Engineer: Which surface of the target, a glutaredoxin domain-containing protein from Gammaproteobacteria, does this nanobody cover?
Target: MPLKALALLLFSLVIADYFHLLEPRLTPNNKSVILYSTSWCRYCEQARDFFTRQNIHFIEKDIERDPIARQEYEQYHGQGVPLIVINDTLMQGFQARRFQQLYEK
Starting nanobody: QVQLQESGGGLVQAGGSLRLSCAASGSSVSNDSMGWYRQAPGKQREFVAISSDGRTYYAGSVKGRFTISRDNAKNTVYLQMNSLEPEDTAVYYCNVLVGGRFYWGQGTQVTVSA

Computed backbone of the complex, before any changes:
Amino acid sequence: MPLKALALLLFSLVIADYFHLLEPRLTPNNKSVILYSTSWCRYCEQARDFFTRQNIHFIEKDIERDPIARQEYEQYHGQGVPLIVINDTLMQGFQARRFQQLYEK
Amino acid sequence: QVQLQESGGGLVQAGGSLRLSCAASGSSVSNDSMGWYRQAPGKQREFVAISSDGRTYYAGSVKGRFTISRDNAKNTVYLQMNSLEPEDTAVYYCNVLVGGRFYWGQGTQVTVSA
């Protein structure tokens, strides 16, 4: 593959990733999704954006502003933010592929 | 794996000042949220200050007295603590959020005497 063709391919993949063109479409379901978050957490922003793009309903609970949310987070032994609860399954942090696996089980 | 080393703790009289430092090693953390939490004897660890995405956030109890700052060239975050009071006595922990997980330092003791 010539260097110019490789460069164009790599640029195209960067553009596709930026616009989420390769993102799989999740199958809708009725699972409960709770997002334990903080206002400053960029991974929480990534989760919110993903849920919005996928039309996934979720409840957000800020662990630094809501003492009840903080107590729930501690009972789950949260190790960072976000902590995502899908029905009764916990996900520490946010990765779209792992969320899909848990959400579509 | 990122490692955090706090320094700058000690004993100070009420009204005094201290500057805490937290150096990160093992990877660059310039694009990661870093900050300070504290734990007083018999209490839960509580938020103090966070530097994230060019912005700063403070607990209400320290706002106006404490200032968080960051030196990305040194991979270090600082906490300038002014007008210290006995209720600021705690172990101060540096943390960083990487990949959605908190990584913590070992803590540095700050003791404010009346």

Analyst: It covers the target's loop residue Trp40, the adjoining helical Arg42 and Tyr43, and the loop from Gln79 to Val81, with Glu64 and Gln92 nearby. Numbering is sequential along each chain. All structures and outcomes here are computed, not measured.

Engineer: What happens with Leu97 to Ser, in CDR3?

Analyst: It is predicted to destabilize the complex greatly. Leucine rests against the target's Trp40, Tyr43 and Val81, while serine reaches only Trp40, probably leaving a hydrophobic hollow underfilled.

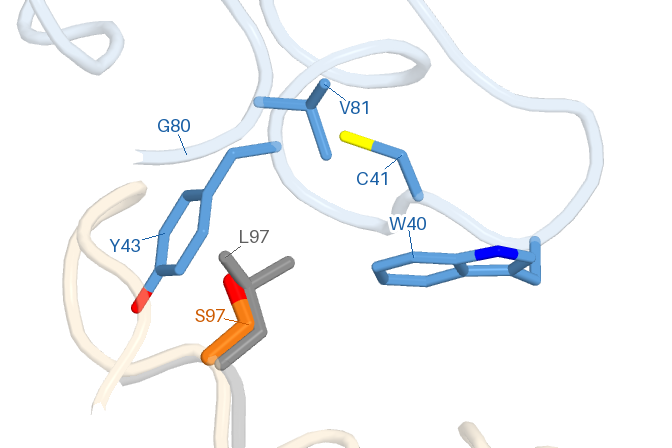
Leu97 to Ser near Trp40, Tyr43 and Val81, with the old side chain gray, the new orange and target residues blue. Here and below, any dashes link polar atoms that lie close in one sampled model; the text goes by what most predictions agree on, which may be fewer bonds.

Engineer: And Asp32 to Ser, in CDR1?

Analyst: That is a large predicted loss. Aspartate forms a salt bridge with the target's Arg42, which neutral serine cannot do. The variant has no reliable modelled placement, so the charge explanation is an inference.

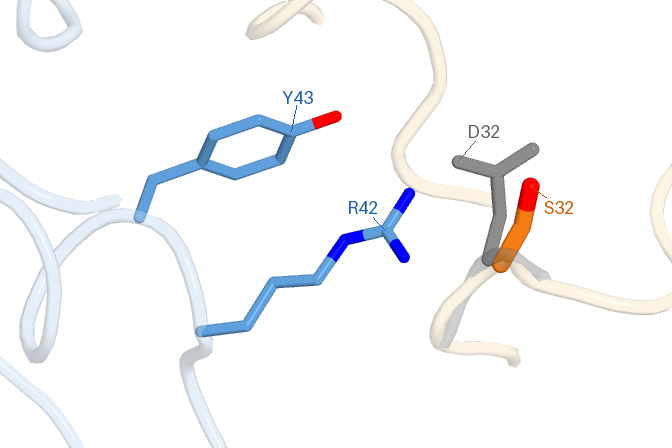
Asp32 to Ser, overlaid on the earlier pose, near target Arg42 and Tyr43.

Engineer: How does Gly100 to Leu fare in CDR3?

Analyst: It scores far below the starting design, still our incumbent. Glycine's backbone hydrogen-bonds to the target's Gln92 and Val81 backbone. With leucine the binding geometry is uncertain; a side chain may crowd this close approach.

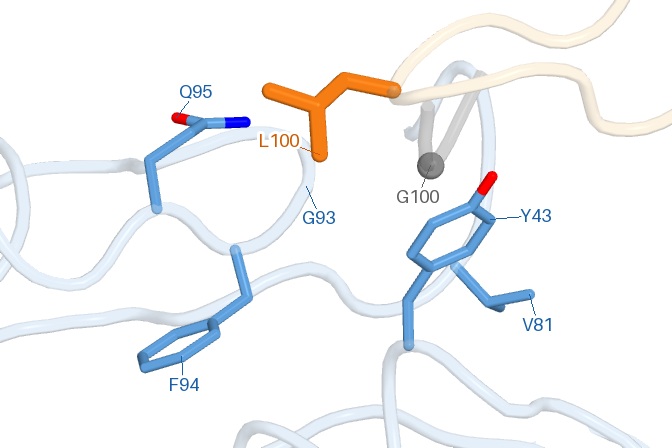
Gly100 to Leu, overlaid on the earlier pose, near target Tyr43, Val81 and Gly93.

Engineer: What about Ser52 to Asp, in CDR2?

Analyst: It comes out ahead in the prediction and becomes the incumbent. Serine hydrogen-bonds to the backbone of the target's Trp40. Aspartate instead lies against Arg42 and forms a salt bridge, so a second acid facing that positive charge plausibly explains the gain.

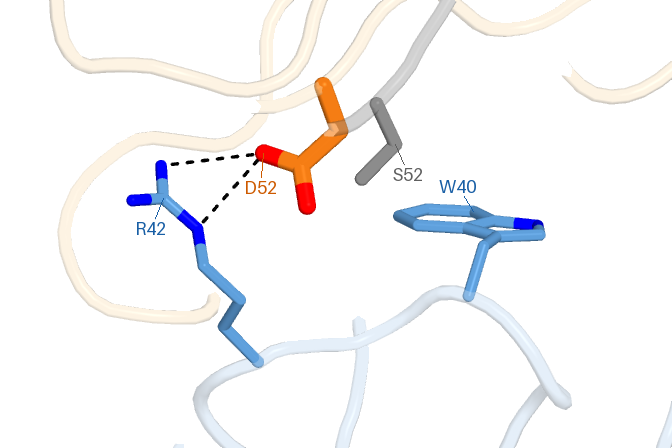
Ser52 to Asp beside target Trp40 and Arg42.

Engineer: With Asp52 in place, what does Leu97 to Asn do?

Analyst: It is predicted to diminish binding. Asparagine touches the target's Trp40 and hydrogen-bonds to the Val81 backbone, but gives up leucine's packing against Tyr43 and Val81. The polar bond apparently cannot repay that.

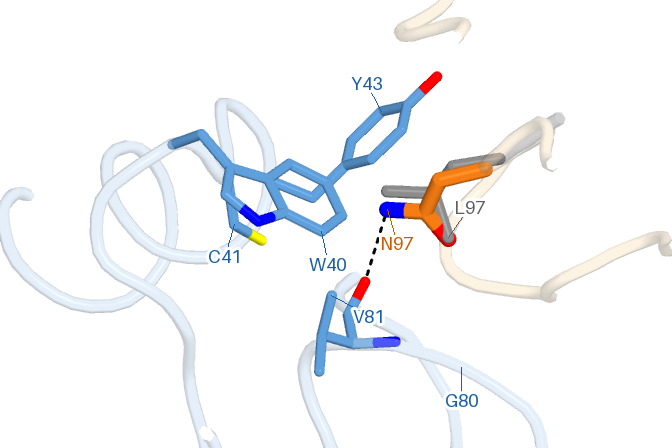
Leu97 to Asn among target Trp40, Tyr43 and Val81.

Engineer: And Ile50 to Trp, in CDR2?

Analyst: This predicted gain is carried forward. Both side chains meet the target's Trp40, but the broad indole ring may cover it better. Elsewhere, binder Tyr37 gains packing against target Glu64, while binder Asn31 loses its backbone hydrogen bond to Arg42 and Ser33 leaves Trp40.

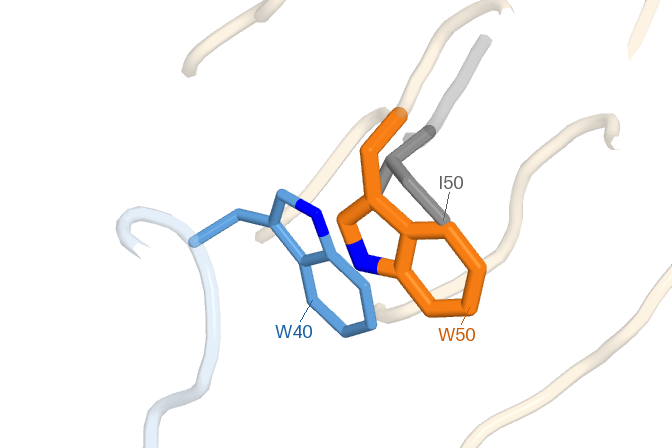
Ile50 to Trp beside target Trp40.

Engineer: The next step is Phe102 to Tyr, in CDR3. How does it compare?

Analyst: It falls far behind in the prediction. Both rings sit against the target's Trp40, Gln79, Gly80 and Val81, and the backbone hydrogen bond with Gln79 stays, so the contacts don't explain it. Perhaps the added hydroxyl is costly to bury.

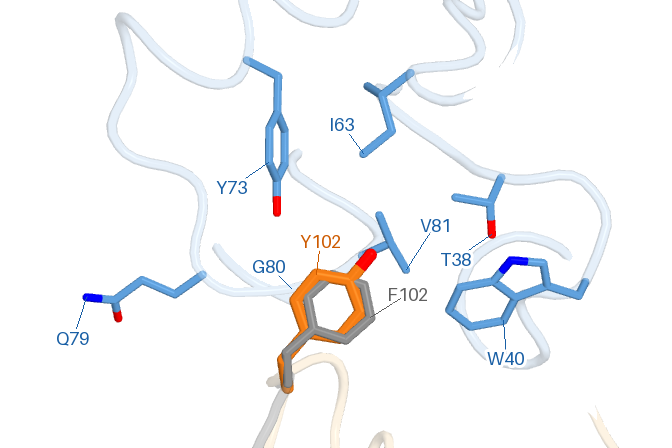
Phe102 to Tyr among target Trp40, Tyr73, Gln79, Gly80 and Val81.

Engineer: What about Leu97 to Asn now that the binder has Trp50?

Analyst: It scores below the incumbent. Packing against the target's Tyr43 and Val81 gives way to a Trp40 contact and a hydrogen bond to the Val81 backbone, and binder Arg101 stops leaning on target Gln92. The site still seems to prefer a nonpolar side chain.

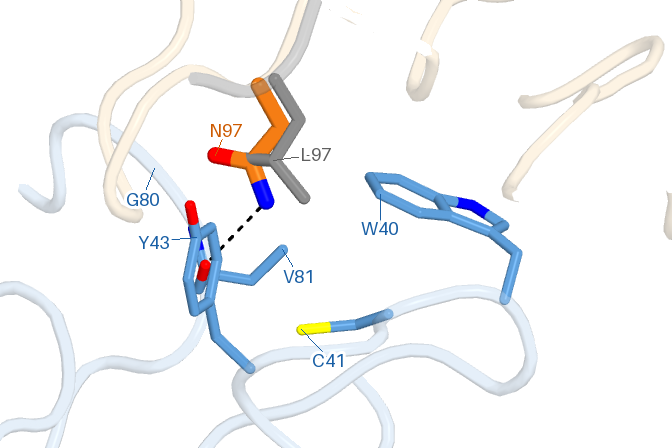
Leu97 to Asn near target Trp40, Cys41, Tyr43 and Val81.

Engineer: And Gly100 to Leu on this incumbent?

Analyst: The swap is predicted to diminish binding sharply. Glycine bonds through its backbone to the target's Val81 and Gln92, whereas the leucine variant again has no dependable docked arrangement. The loop may need glycine's small size or its unusual backbone freedom.

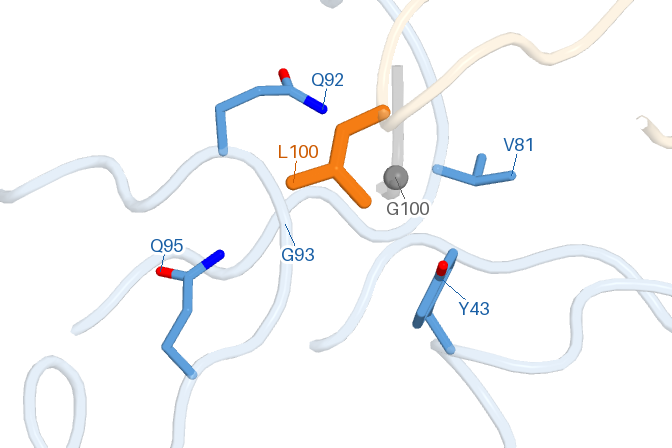
Gly100 to Leu near target Tyr43, Val81 and Gln92.

Engineer: Where does Trp50 to Tyr land?

Analyst: It comes out behind in the prediction. Tyrosine still meets the target's Trp40, while binder Arg101 shifts its packing from target Gln92 to Gln79. Since tryptophan outranks both isoleucine and tyrosine, a larger ring surface probably matters here.

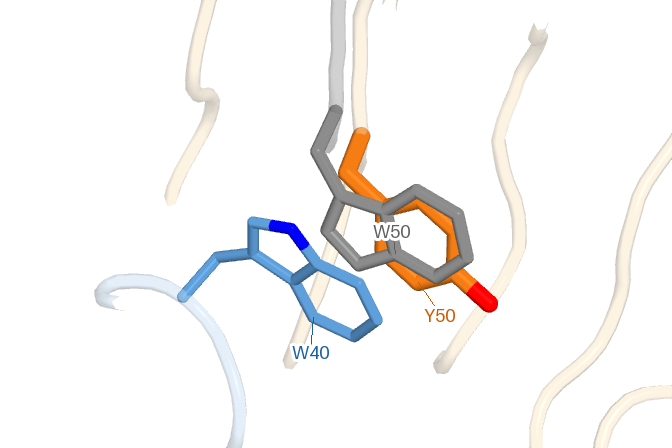
Trp50 to Tyr beside target Trp40.

Engineer: What follows from Phe102 to Ala?

Analyst: A large predicted loss, with no trustworthy pose. A methyl group cannot span the target's Trp40 and Gln79 to Val81 as the ring does. Together with the tyrosine result, this suggests a site closely fitted to phenylalanine.

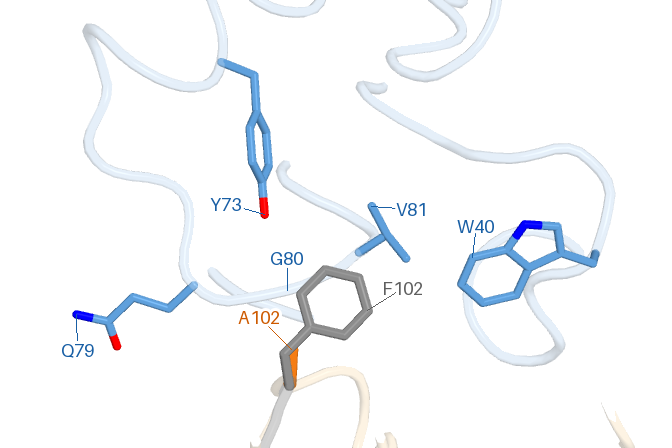
Phe102 to Ala near target Trp40, Gln79, Gly80 and Val81.

Engineer: How about Arg101 to Trp, in CDR3?

Analyst: It is predicted to stabilize the complex, making it the new incumbent. Arginine hydrogen-bonds to the target's Gln79 and lies along Gln92. Tryptophan gives up the bond but presses against both glutamines, whose flat amide groups may suit a rigid ring.

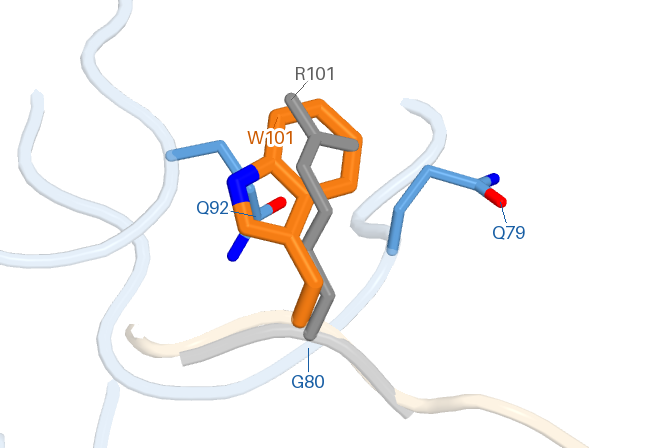
Arg101 to Trp near target Gln79, Gly80 and Gln92.

Engineer: And Ser33 to Trp, in CDR1?

Analyst: That scores below the incumbent. Serine only grazes the target's Arg42, while tryptophan packs against Arg42 and Tyr43. However, binder Tyr37 loses packing with target Trp40 and Glu64, and binder Asp52 with Arg42. The bulk may nudge the nanobody out of its seat.

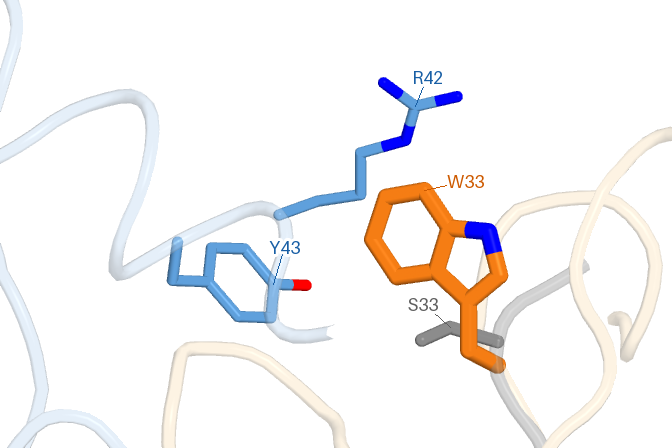
Ser33 to Trp beside target Arg42 and Tyr43.

Engineer: What does Val98 to Leu do in CDR3?

Analyst: Predicted binding is essentially unchanged, and valine stays. Either residue just brushes the target's Tyr43, so the extra carbon likely has little to work with.

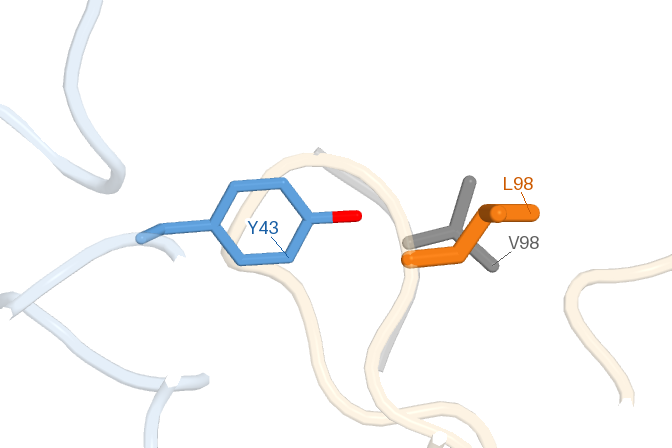
Val98 to Leu near target Tyr43.

Engineer: And Asp52 to Ile?

Analyst: It is predicted to destabilize the complex severely. Isoleucine still touches the target's Arg42 but cannot form the salt bridge, and binder Leu97 loses contact with target Cys41. A greasy group seems a poor partner for that charge.

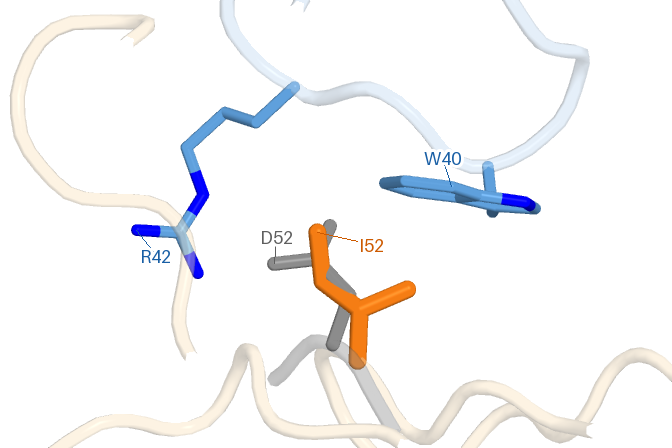
Asp52 to Ile beside target Trp40 and Arg42.

Engineer: How does Ser30 to Ala fare in CDR1?

Analyst: It scores about level with the incumbent, which keeps serine. Neither residue makes a lasting contact with the target, so the hydroxyl appears dispensable.

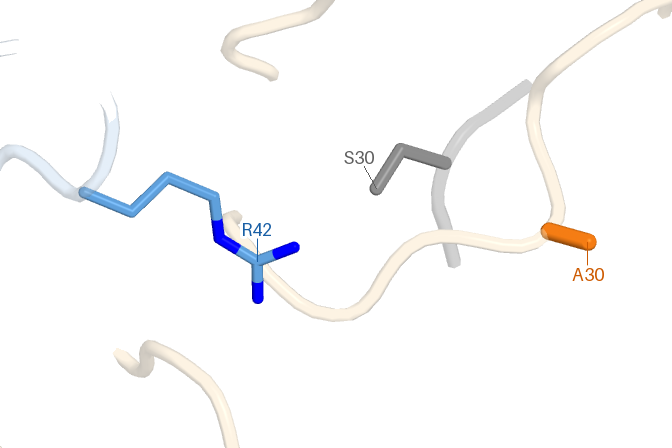
Ser30 to Ala, shown with target Arg42.

Engineer: What about Asp52 to Phe?

Analyst: That swap scores far below the incumbent. The ring lies against the target's Arg42, but the salt bridge is gone. Aromatic rings can pair well with arginine, yet aspartate outranks serine, isoleucine and phenylalanine here, which points to charge.

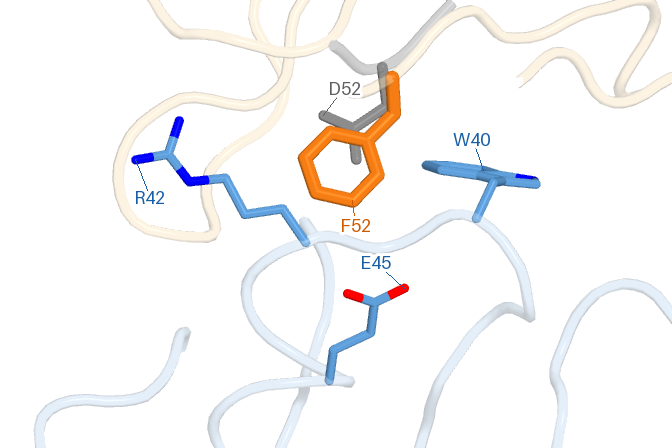
Asp52 to Phe near target Trp40, Arg42 and Glu45.

Engineer: Which design is best overall?

Analyst: The one combining Ser52 to Asp, Ile50 to Trp and Arg101 to Trp. It scores far above the start, with a confidently predicted interface.
Final nanobody: QVQLQESGGGLVQAGGSLRLSCAASGSSVSNDSMGWYRQAPGKQREFVAWSDDGRTYYAGSVKGRFTISRDNAKNTVYLQMNSLEPEDTAVYYCNVLVGGWFYWGQGTQVTVSA

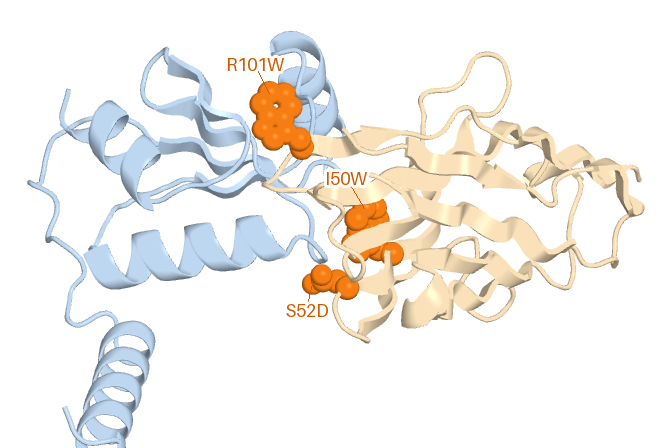
The final complex, with the target pale blue, the binder pale orange and changed side chains as orange spheres.

Engineer: So what does this target want from a binder?

Analyst: The predictions favor acids at binder positions 32 and 52, both paired with the target's Arg42, and aromatics around its Trp40, notably tryptophan at 50 and phenylalanine at 102. In CDR3 they also favor leucine at 97 against target Tyr43 and Val81, glycine at 100 for close backbone bonding, and tryptophan at 101 across target Gln79 and Gln92. The binder's framework adds modelled contacts that no swap tests: Tyr37 and Phe47 with target Trp40 and Glu64, and Gln44 and Arg45 with target Arg70.

The predictions argue against removing either acid, placing polar residues at 97, adding bulk at 33 or 100, and trimming the ring at 102 or giving it a hydroxyl. Conservative swaps at 30 and 98 make little predicted difference.